The binder, an antibody Fv, covers a patch of the bacterial flagellar assembly factor FliW where loops, short helices and strands meet. Hydrophobic side chains fill the middle of this surface, and glutamates line its rim.

Target sequence: MKRYVFIEETAYAPFLWMQSLEDPHLCFVVVNPLEFLASYQIDVKPVEIQSLELSDLSQARILSIVVVREDPALITANLQGPLIINPATCQGKQVVLLTDRYHTRHYILQEAGQLQSEAPDTRGE

Starting design: VH: EVQLVESGGGLVQPGGSLRLSCAASGFTSGLFSMTWVRQAPGKGLEWIGYIRLYDGNAYYASWAKSRSTISRDTSKNTVYLQMGSLRAEDMAVYYCARVIPIHRGRLDAWGQGTTVTVSS VL: AIRMTQSPSSFSASTGDRVTITCQASESISNELSWYQQKPGKAPKLLIYYASKLQSGVPSRFSGSGSGTDFTLTISSLQPEDFATYYCAQFDISSTITIVFGGGTKVEIK

In silico complex, binder last:
């Protein structure tokens, strides 16, 4: 089991750093996917959440890993493989969703008025 | 395409107030921050304040804190600057600018500015 | 609060000249220093961020350098469209959010 620490900075909100405690060169940018996709739904096998000592997902924190690019239009989040975290135990894991409606490279900084009709997962990767 | 359009400038009287709007398009609400910067005639750029669109929390330059309010309306994708107790030195072009939090330390998109004139 | 001092406040140059503009912070800062170009009647435009990184679409004749307290913007060969005013800015995010601009440097045609 690998250990991470989340780093919150005032100007980074809603984004967080997830820094590995074992490898100083391993750091991820993460964000709650509901900040850019209100319709986001997590459909996982019950065994995935039971291993985190959760009774249901309402108690979990949900984060998506972000791939940062110099061109903001190319910044993506992995919506198929969210991180599910039990805040009571500080245990988390990356899970793969049962649905195929999401992708690993969902564009997150696209035009706001097109989110439902042109979700970033329709642009292809 | 990212666009920021300021409006609400014009002629105001000393002691009066202003309410400026910055309408944003081309980016997702909740993932950005916005800032207000002004420039008096013939002078440099002066920061006023900053708002996180995520939660609406605002931060101000010390000189602006007592008489300024920055707010948002996420349904209109618009940020506002209200400033009271106006003086001649508040005469300026007022700009809004975008900050992408994961690209912070830069103001990568600016509006065209809106001019506030303070009469005698 | 951190102060940003730009030098010179103005100068005249010819097309083709190498131009150097400096920005000095009153105390050591991180690399979150950026450079902006502003032409008369126009909004500022981002050139350089993180002290030395070139913004997309900015010509390679622009470069930034420095760390700590001393930062430099260089234009290797001045072009007609480069006559403008240049500003540095420091974005302090340590415990609150503060943005501090330098006083500006006006580059005029000789």

All structures and binding outcomes here are computed, not measured. H: and L: mark the binder's heavy and light chains, each numbered sequentially, and residues without a prefix belong to the target. The reference is the best design so far, initially the starting one.

## Trial 1

The changes are H:F27L and H:S29L in CDR-H1 and H:R104Y in CDR-H3. H:Phe27 grazes Leu109, Gln110 and Glu111, H:Ser29 has no stable contact, and H:Arg104 forms a salt bridge with Glu9.

Together they produce far looser predicted binding than the reference. No reliable pose emerges. Tyrosine cannot keep the salt bridge, but the leucines may also disturb their loop.

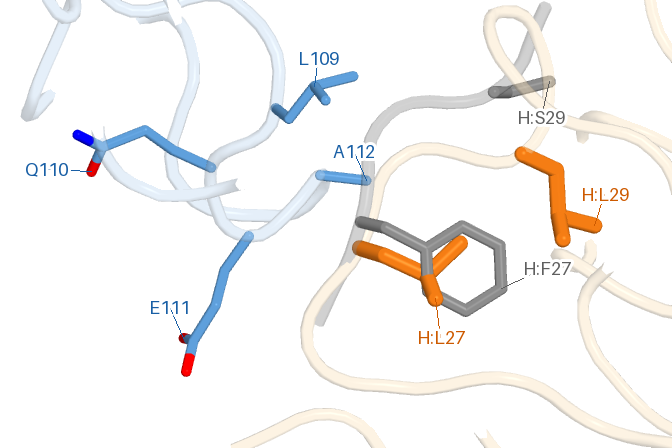
H:F27L and H:S29L, overlaid on the earlier pose near Leu109 and Glu111, with old side chains gray, new ones orange and target residues blue. The close-ups each come from a single predicted structure, whose polar contacts are dashed; the discussion ignores those that don't recur across predictions.

## Trial 2

Next come H:T28S and H:I102L. H:Thr28 rests on Phe36 and hydrogen-bonds to Gln110, while H:Ile102 packs against Phe15, Val68 and Ile75.

With these in place, predicted binding stays about level, and the reference stands. Leucine keeps the same hydrophobic partners, whereas serine loses the Gln110 bonds, suggesting that they matter little.

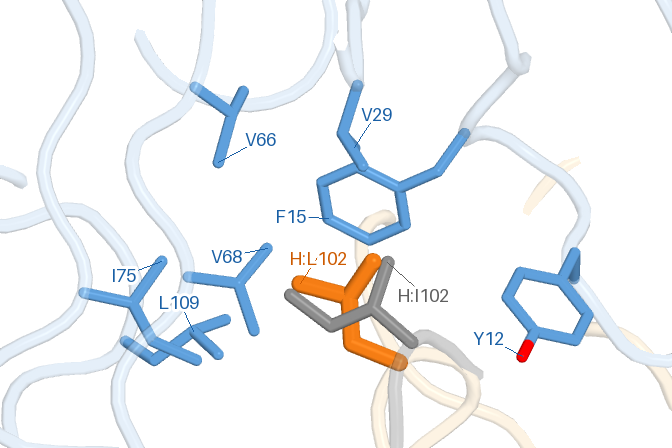
H:I102L among Phe15, Val68 and Ile75.

## Trial 3

This trial combines H:L31W, H:F32Y and H:R104Y. H:Leu31 nestles among Phe15, Glu35, Phe36, Ile108 and Leu109; H:Phe32 touches Leu109; H:Arg104 pairs with Glu9.

The combination is a large predicted setback, with no dependable pose. Tryptophan may overfill the leucine's site, although H:R104Y, shared with trial 1, is also suspect.

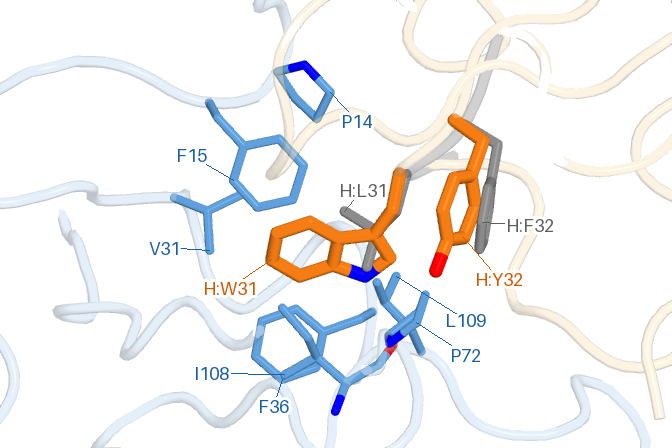
H:L31W and H:F32Y, overlaid on the earlier pose near Phe15, Phe36 and Leu109.

## Trial 4

H:S29T alters a residue without lasting contacts, and H:L31Q replaces the leucine lying against Phe15, Phe36, Ile108 and Leu109.

If the binder takes on both, its engagement will likely be severely impaired. The pose becomes uncertain, plausibly because a polar amide suits this hydrophobic site poorly.

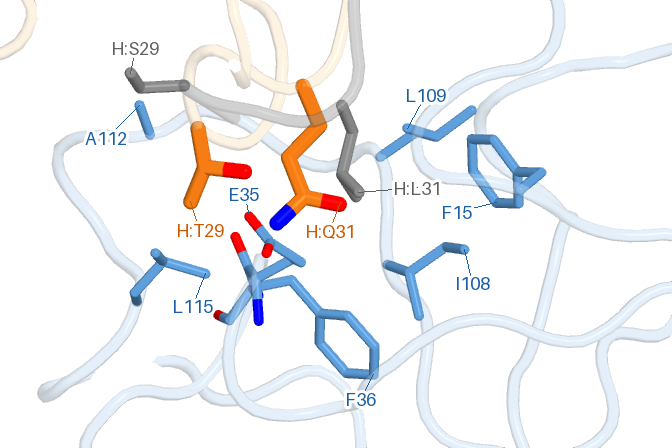
H:L31Q and H:S29T, overlaid on the earlier pose near Phe15, Phe36 and Ile108.

## Trial 5

The changes are H:G26A, H:G30R and, in CDR-L3, L:I93T. H:Gly26 skims Leu109 through Glu111, H:Gly30 skims Pro14 and Glu35, and L:Ile93 packs against Ala11.

The variant is predicted to outbind the reference, and all three changes carry forward. H:Arg30 forms a salt bridge with Glu35, the likeliest source of the gain. H:Ala26 only brushes Glu111, L:Thr93 keeps Ala11, and H:Arg106 gains a hydrogen bond to the Glu70 backbone.

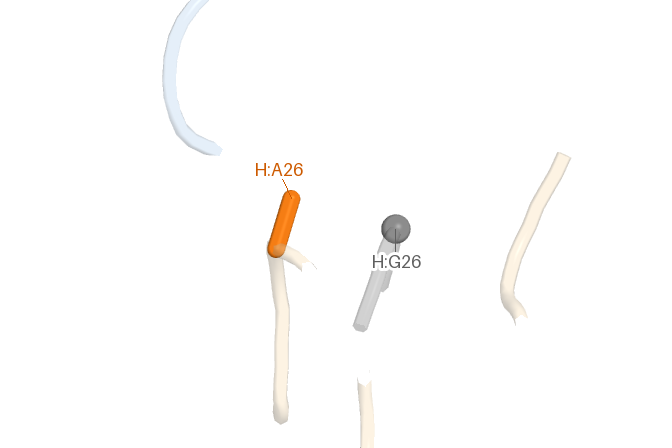
H:G26A, with the old binder overlaid on the new pose and no target residue close enough to draw.

## Trial 6

H:L31I and H:H103E come together. H:Leu31 contacts Phe15, Phe36, Ile108 and Leu109, while H:His103 hydrogen-bonds to the Arg69 backbone and lies against Glu70 and Pro72.

In this variant the modelled interaction is weakened. Isoleucine picks up Pro14 and Glu35 but loses Leu109. H:Glu103 makes only glancing contact, perhaps repelled by Glu70.

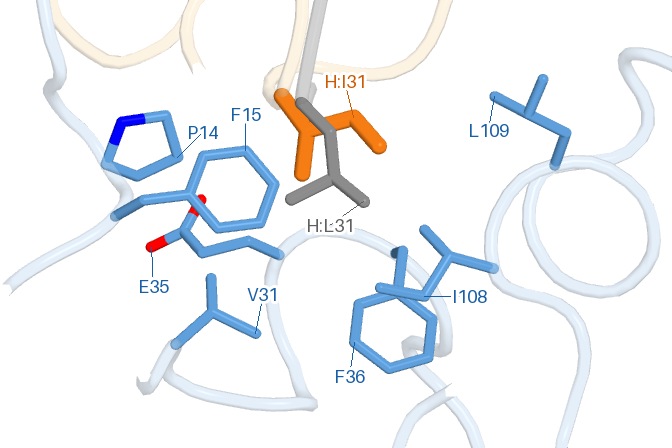
H:L31I among Pro14, Phe15, Phe36 and Leu109.

## Trial 7

CDR-H2 receives H:Y50P, H:R52K and H:Y54T. H:Tyr50 grazes Ala11, H:Arg52 hydrogen-bonds to the Thr10 backbone, and H:Tyr54 covers Ala13, Pro14 and Glu35.

These produce much looser predicted binding. Lysine keeps the backbone bond, and threonine touches Pro14 and hydrogen-bonds to Glu35. Proline makes no stable contact and may distort its strand, which could explain why distant contacts, including H:Leu31 with Leu109, disappear.

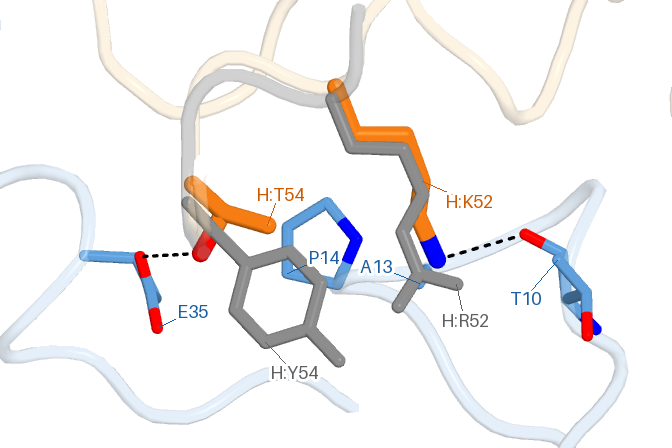
H:R52K and H:Y54T beside Thr10, Pro14 and Glu35.

## Trial 8

H:R30N replaces the arginine paired with Glu35, and H:Y54W enlarges the ring over Ala13, Pro14 and Glu35.

With both in place, predicted binding falls steeply, leaving no trustworthy pose. Asparagine cannot form the salt bridge, and tryptophan may crowd the same corner.

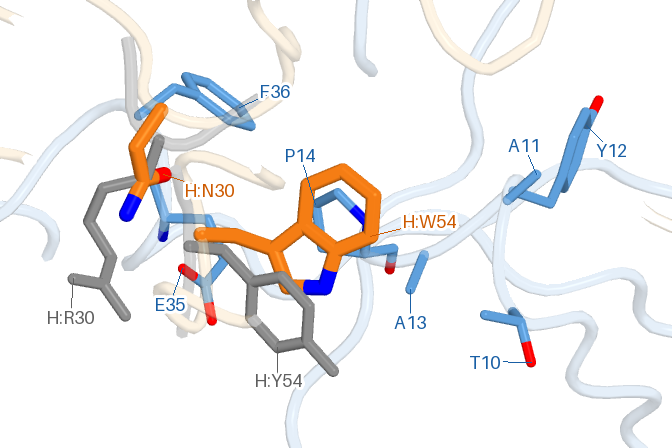
H:Y54W and H:R30N, overlaid on the earlier pose near Pro14 and Glu35.

## Trial 9

H:F32H and H:Y59D alter two aromatic residues, which pack against Leu109 and Thr10 respectively.

The pair is a predicted setback. Neither replacement holds a contact, and L:Ile97 also loses Thr10. Smaller, more polar side chains probably cover these spots less well.

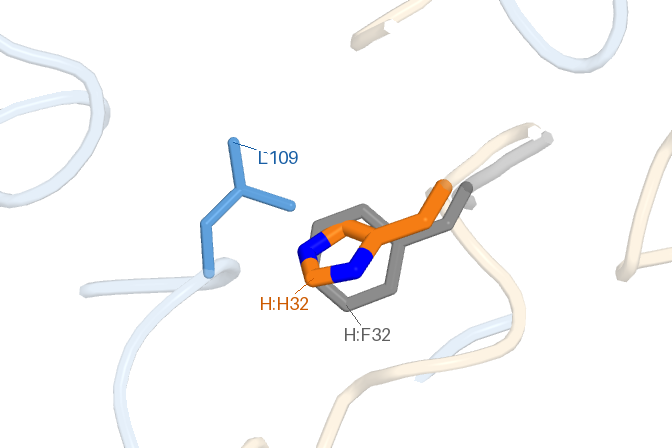
H:F32H beside Leu109.

## Trial 10

H:Y54N accompanies the framework change L:Y49Q. H:Tyr54 lies over Ala13, Pro14 and Glu35, and L:Tyr49 hydrogen-bonds to Glu70.

If the binder takes on both, its engagement will likely be enhanced, so this becomes the reference. Asparagine touches only Pro14, and glutamine has no stable contact. Elsewhere, H:Arg106 gains a salt bridge with Glu70 and H:Ile102 reaches Val29, though packing on Leu109 and Phe15 thins. The benefit may therefore be indirect, with CDR-H3 settling differently.

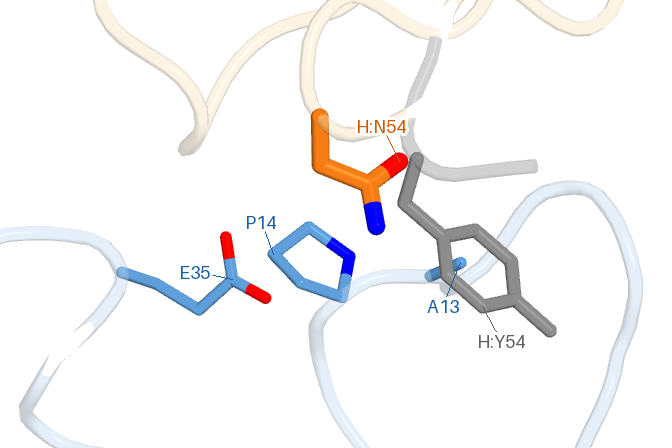
H:Y54N beside Ala13, Pro14 and Glu35.

## Trial 11

The changes are H:L31I, H:P101Y and H:D108G. H:Leu31 contacts Phe15, Phe36 and Ile108, H:Pro101 rests on Tyr12, and H:Asp108 grazes Pro72.

The variant is predicted to fall far short of the reference and has no reliable pose. Losing a proline and adding a glycine may loosen CDR-H3, though the isoleucine could contribute.

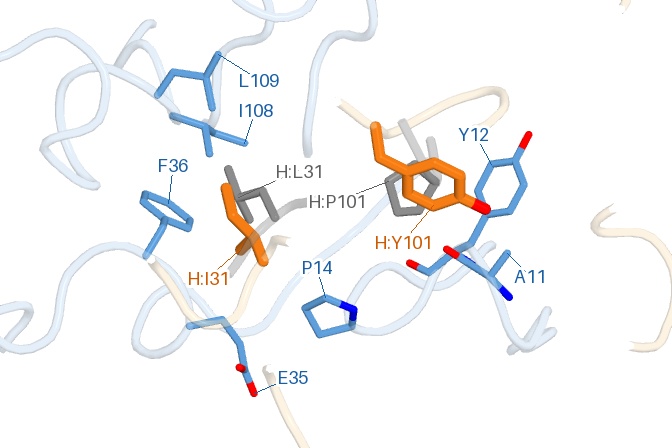
H:L31I and H:P101Y near Tyr12, Phe36 and Ile108.

## Trial 12

This trial joins H:T28Y, H:R104G and H:R106Y. H:Thr28 now only brushes Gln116. H:Arg104 pairs with Glu9 and packs against Tyr12, and H:Arg106 pairs with Glu70.

The modelled interaction is greatly weakened, and the pose cannot be trusted. Removing two positive charges that face an acidic rim is a plausible cause.

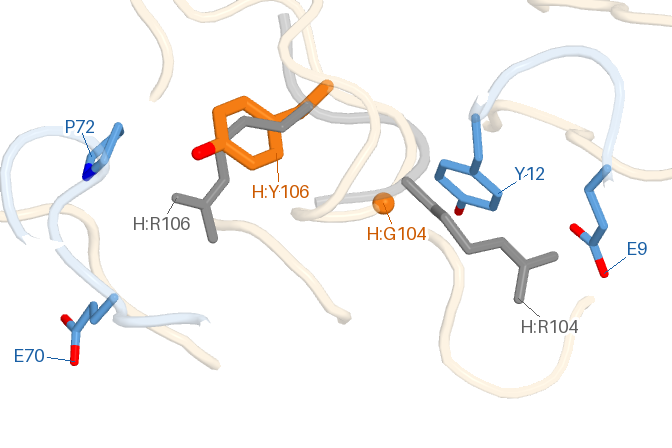
H:R104G and H:R106Y near Glu9, Tyr12 and Glu70.

## Trial 13

H:L31V shortens the leucine against Phe15, Phe36 and Ile108. H:I102F enlarges the residue among Phe15, Val29, Val68 and Ile75.

Together they produce far looser predicted binding. The pose shifts: valine trades Ile108 for Pro14 and Glu35, phenylalanine trades Ile75 for Tyr12, and the H:Arg106 salt bridge breaks. Both sites seem to need the right shape as well as hydrophobicity.

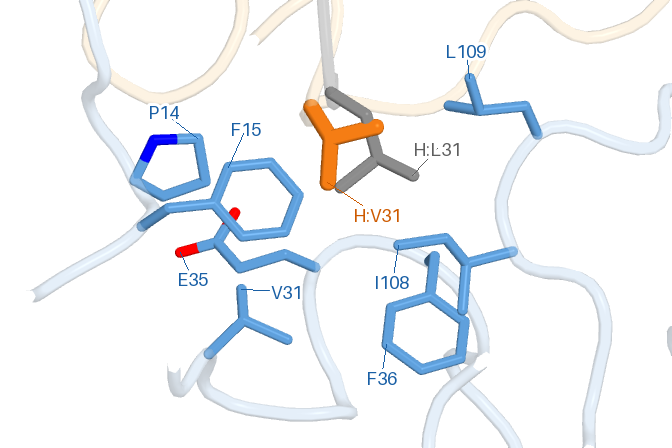
H:L31V among Pro14, Phe15, Phe36 and Ile108.

## Trial 14

Here H:F32Y joins H:H103F. H:Phe32 packs against Leu109, and H:His103 bonds to the Arg69 backbone while touching Glu70 and Pro72.

With these in place, predicted binding rises, and both carry forward. Tyrosine keeps the packing and adds a hydrogen bond to the Leu109 backbone, so it probably did not cause the loss in trial 3. H:Phe103 gives up the Arg69 bond but adds Val68 and Ile75, which suit a nonpolar ring. H:Arg98 and the H:Val2 backbone engage Glu111, while H:Arg106 releases Glu70.

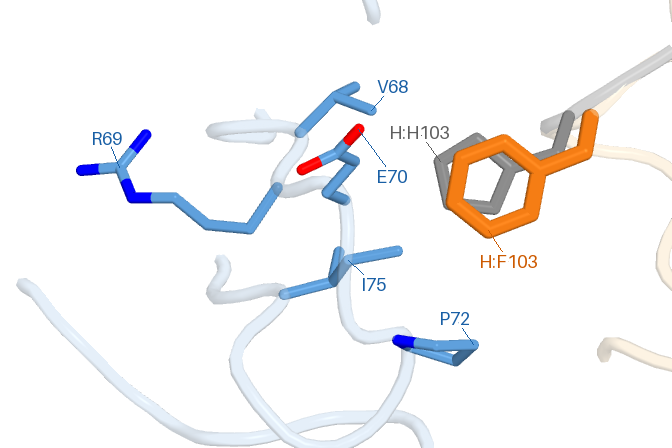
H:H103F beside Val68, Glu70, Pro72 and Ile75.

## Trial 15

CDR-H3 receives H:R98K and H:P101M. H:Arg98 forms a salt bridge with Glu111, and H:Pro101 rests on Tyr12.

The pair is a major predicted setback. Methionine spreads across Ala11 through Phe15, but lysine loses Glu111 despite its charge, and H:Tyr50 loses a hydrogen bond to the Ala11 backbone. Extra packing apparently cannot replace arginine's reach or proline's rigidity.

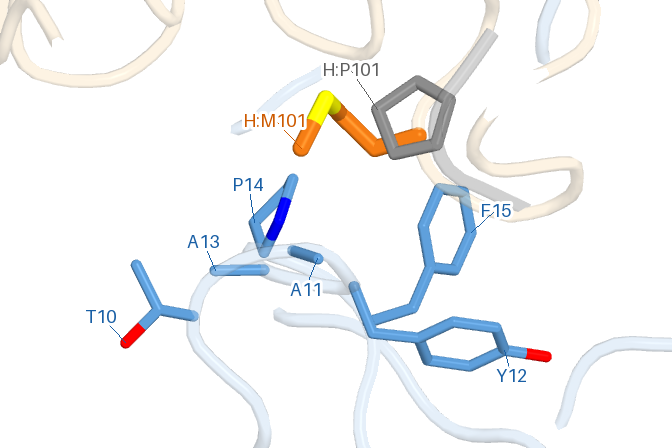
H:P101M along Ala11, Tyr12, Ala13, Pro14 and Phe15.

## Trial 16

The changes are H:Y32H, H:Y59L and L:T93P. H:Tyr32 packs against and hydrogen-bonds to Leu109, H:Tyr59 covers Thr10, and L:Thr93 hydrogen-bonds to Glu9 and touches Ala11.

If the binder takes on all three, its engagement will likely be badly impaired. Histidine merely grazes Leu109, leucine loses Thr10, and proline only brushes Glu9. The loss of two hydroxyl-mediated bonds and aromatic packing probably adds up.

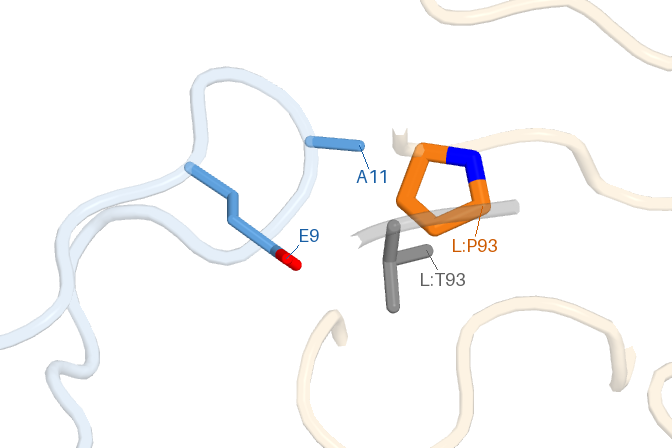
L:T93P beside Glu9 and Ala11.

## What FliW wants from a binder

The best design is that of trial 14, carrying H:G26A, H:G30R, H:F32Y, H:Y54N, H:H103F, L:Y49Q and L:I93T. It has a confidently modelled interface and is predicted to bind far better than the start.

Final design: VH: EVQLVESGGGLVQPGGSLRLSCAASAFTSRLYSMTWVRQAPGKGLEWIGYIRLNDGNAYYASWAKSRSTISRDTSKNTVYLQMGSLRAEDMAVYYCARVIPIFRGRLDAWGQGTTVTVSS VL: AIRMTQSPSSFSASTGDRVTITCQASESISNELSWYQQKPGKAPKLLIQYASKLQSGVPSRFSGSGSGTDFTLTISSLQPEDFATYYCAQFDTSSTITIVFGGGTKVEIK

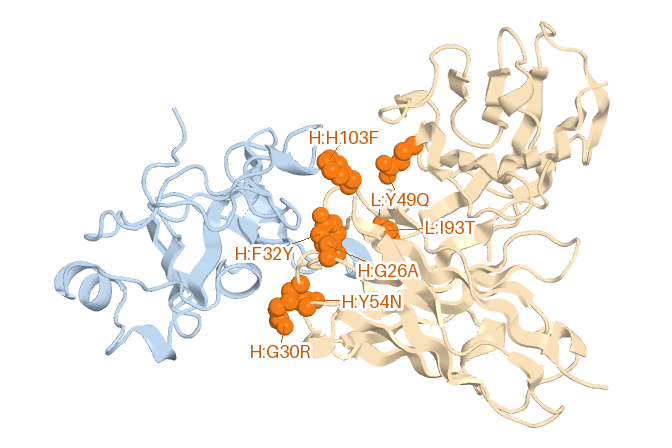
The final complex, with the target pale blue, the binder pale orange and side chains differing from the start as orange spheres.

Because changes came in groups, individual preferences remain inferences. At the hydrophobic center, the predictions favor H:Leu31 against Phe15, Phe36, Ile108 and Leu109; isoleucine or leucine at H:102 against Phe15, Val68 and Ile75; and H:Phe103 over Val68 and Pro72. H:Pro101 rests on Tyr12 and probably steadies CDR-H3.

At the acidic rim, they favor arginines: H:Arg30 for Glu35, H:Arg98 for Glu111 and H:Arg104 for Glu9. They also favor hydrogen-bond donors, with H:Tyr32, H:Tyr50 and H:Arg52 meeting the backbone of Leu109, Ala11 and Thr10, and L:Thr93 meeting Glu9. H:Tyr59 covers Thr10, while a small asparagine suffices at H:54.

The predictions argue against replacing H:Leu31, H:Pro101 or the rim arginines, against bulky rings at H:102, against an acid at H:103 beside Glu70, and against giving up the large aromatic rings at H:32 and H:59.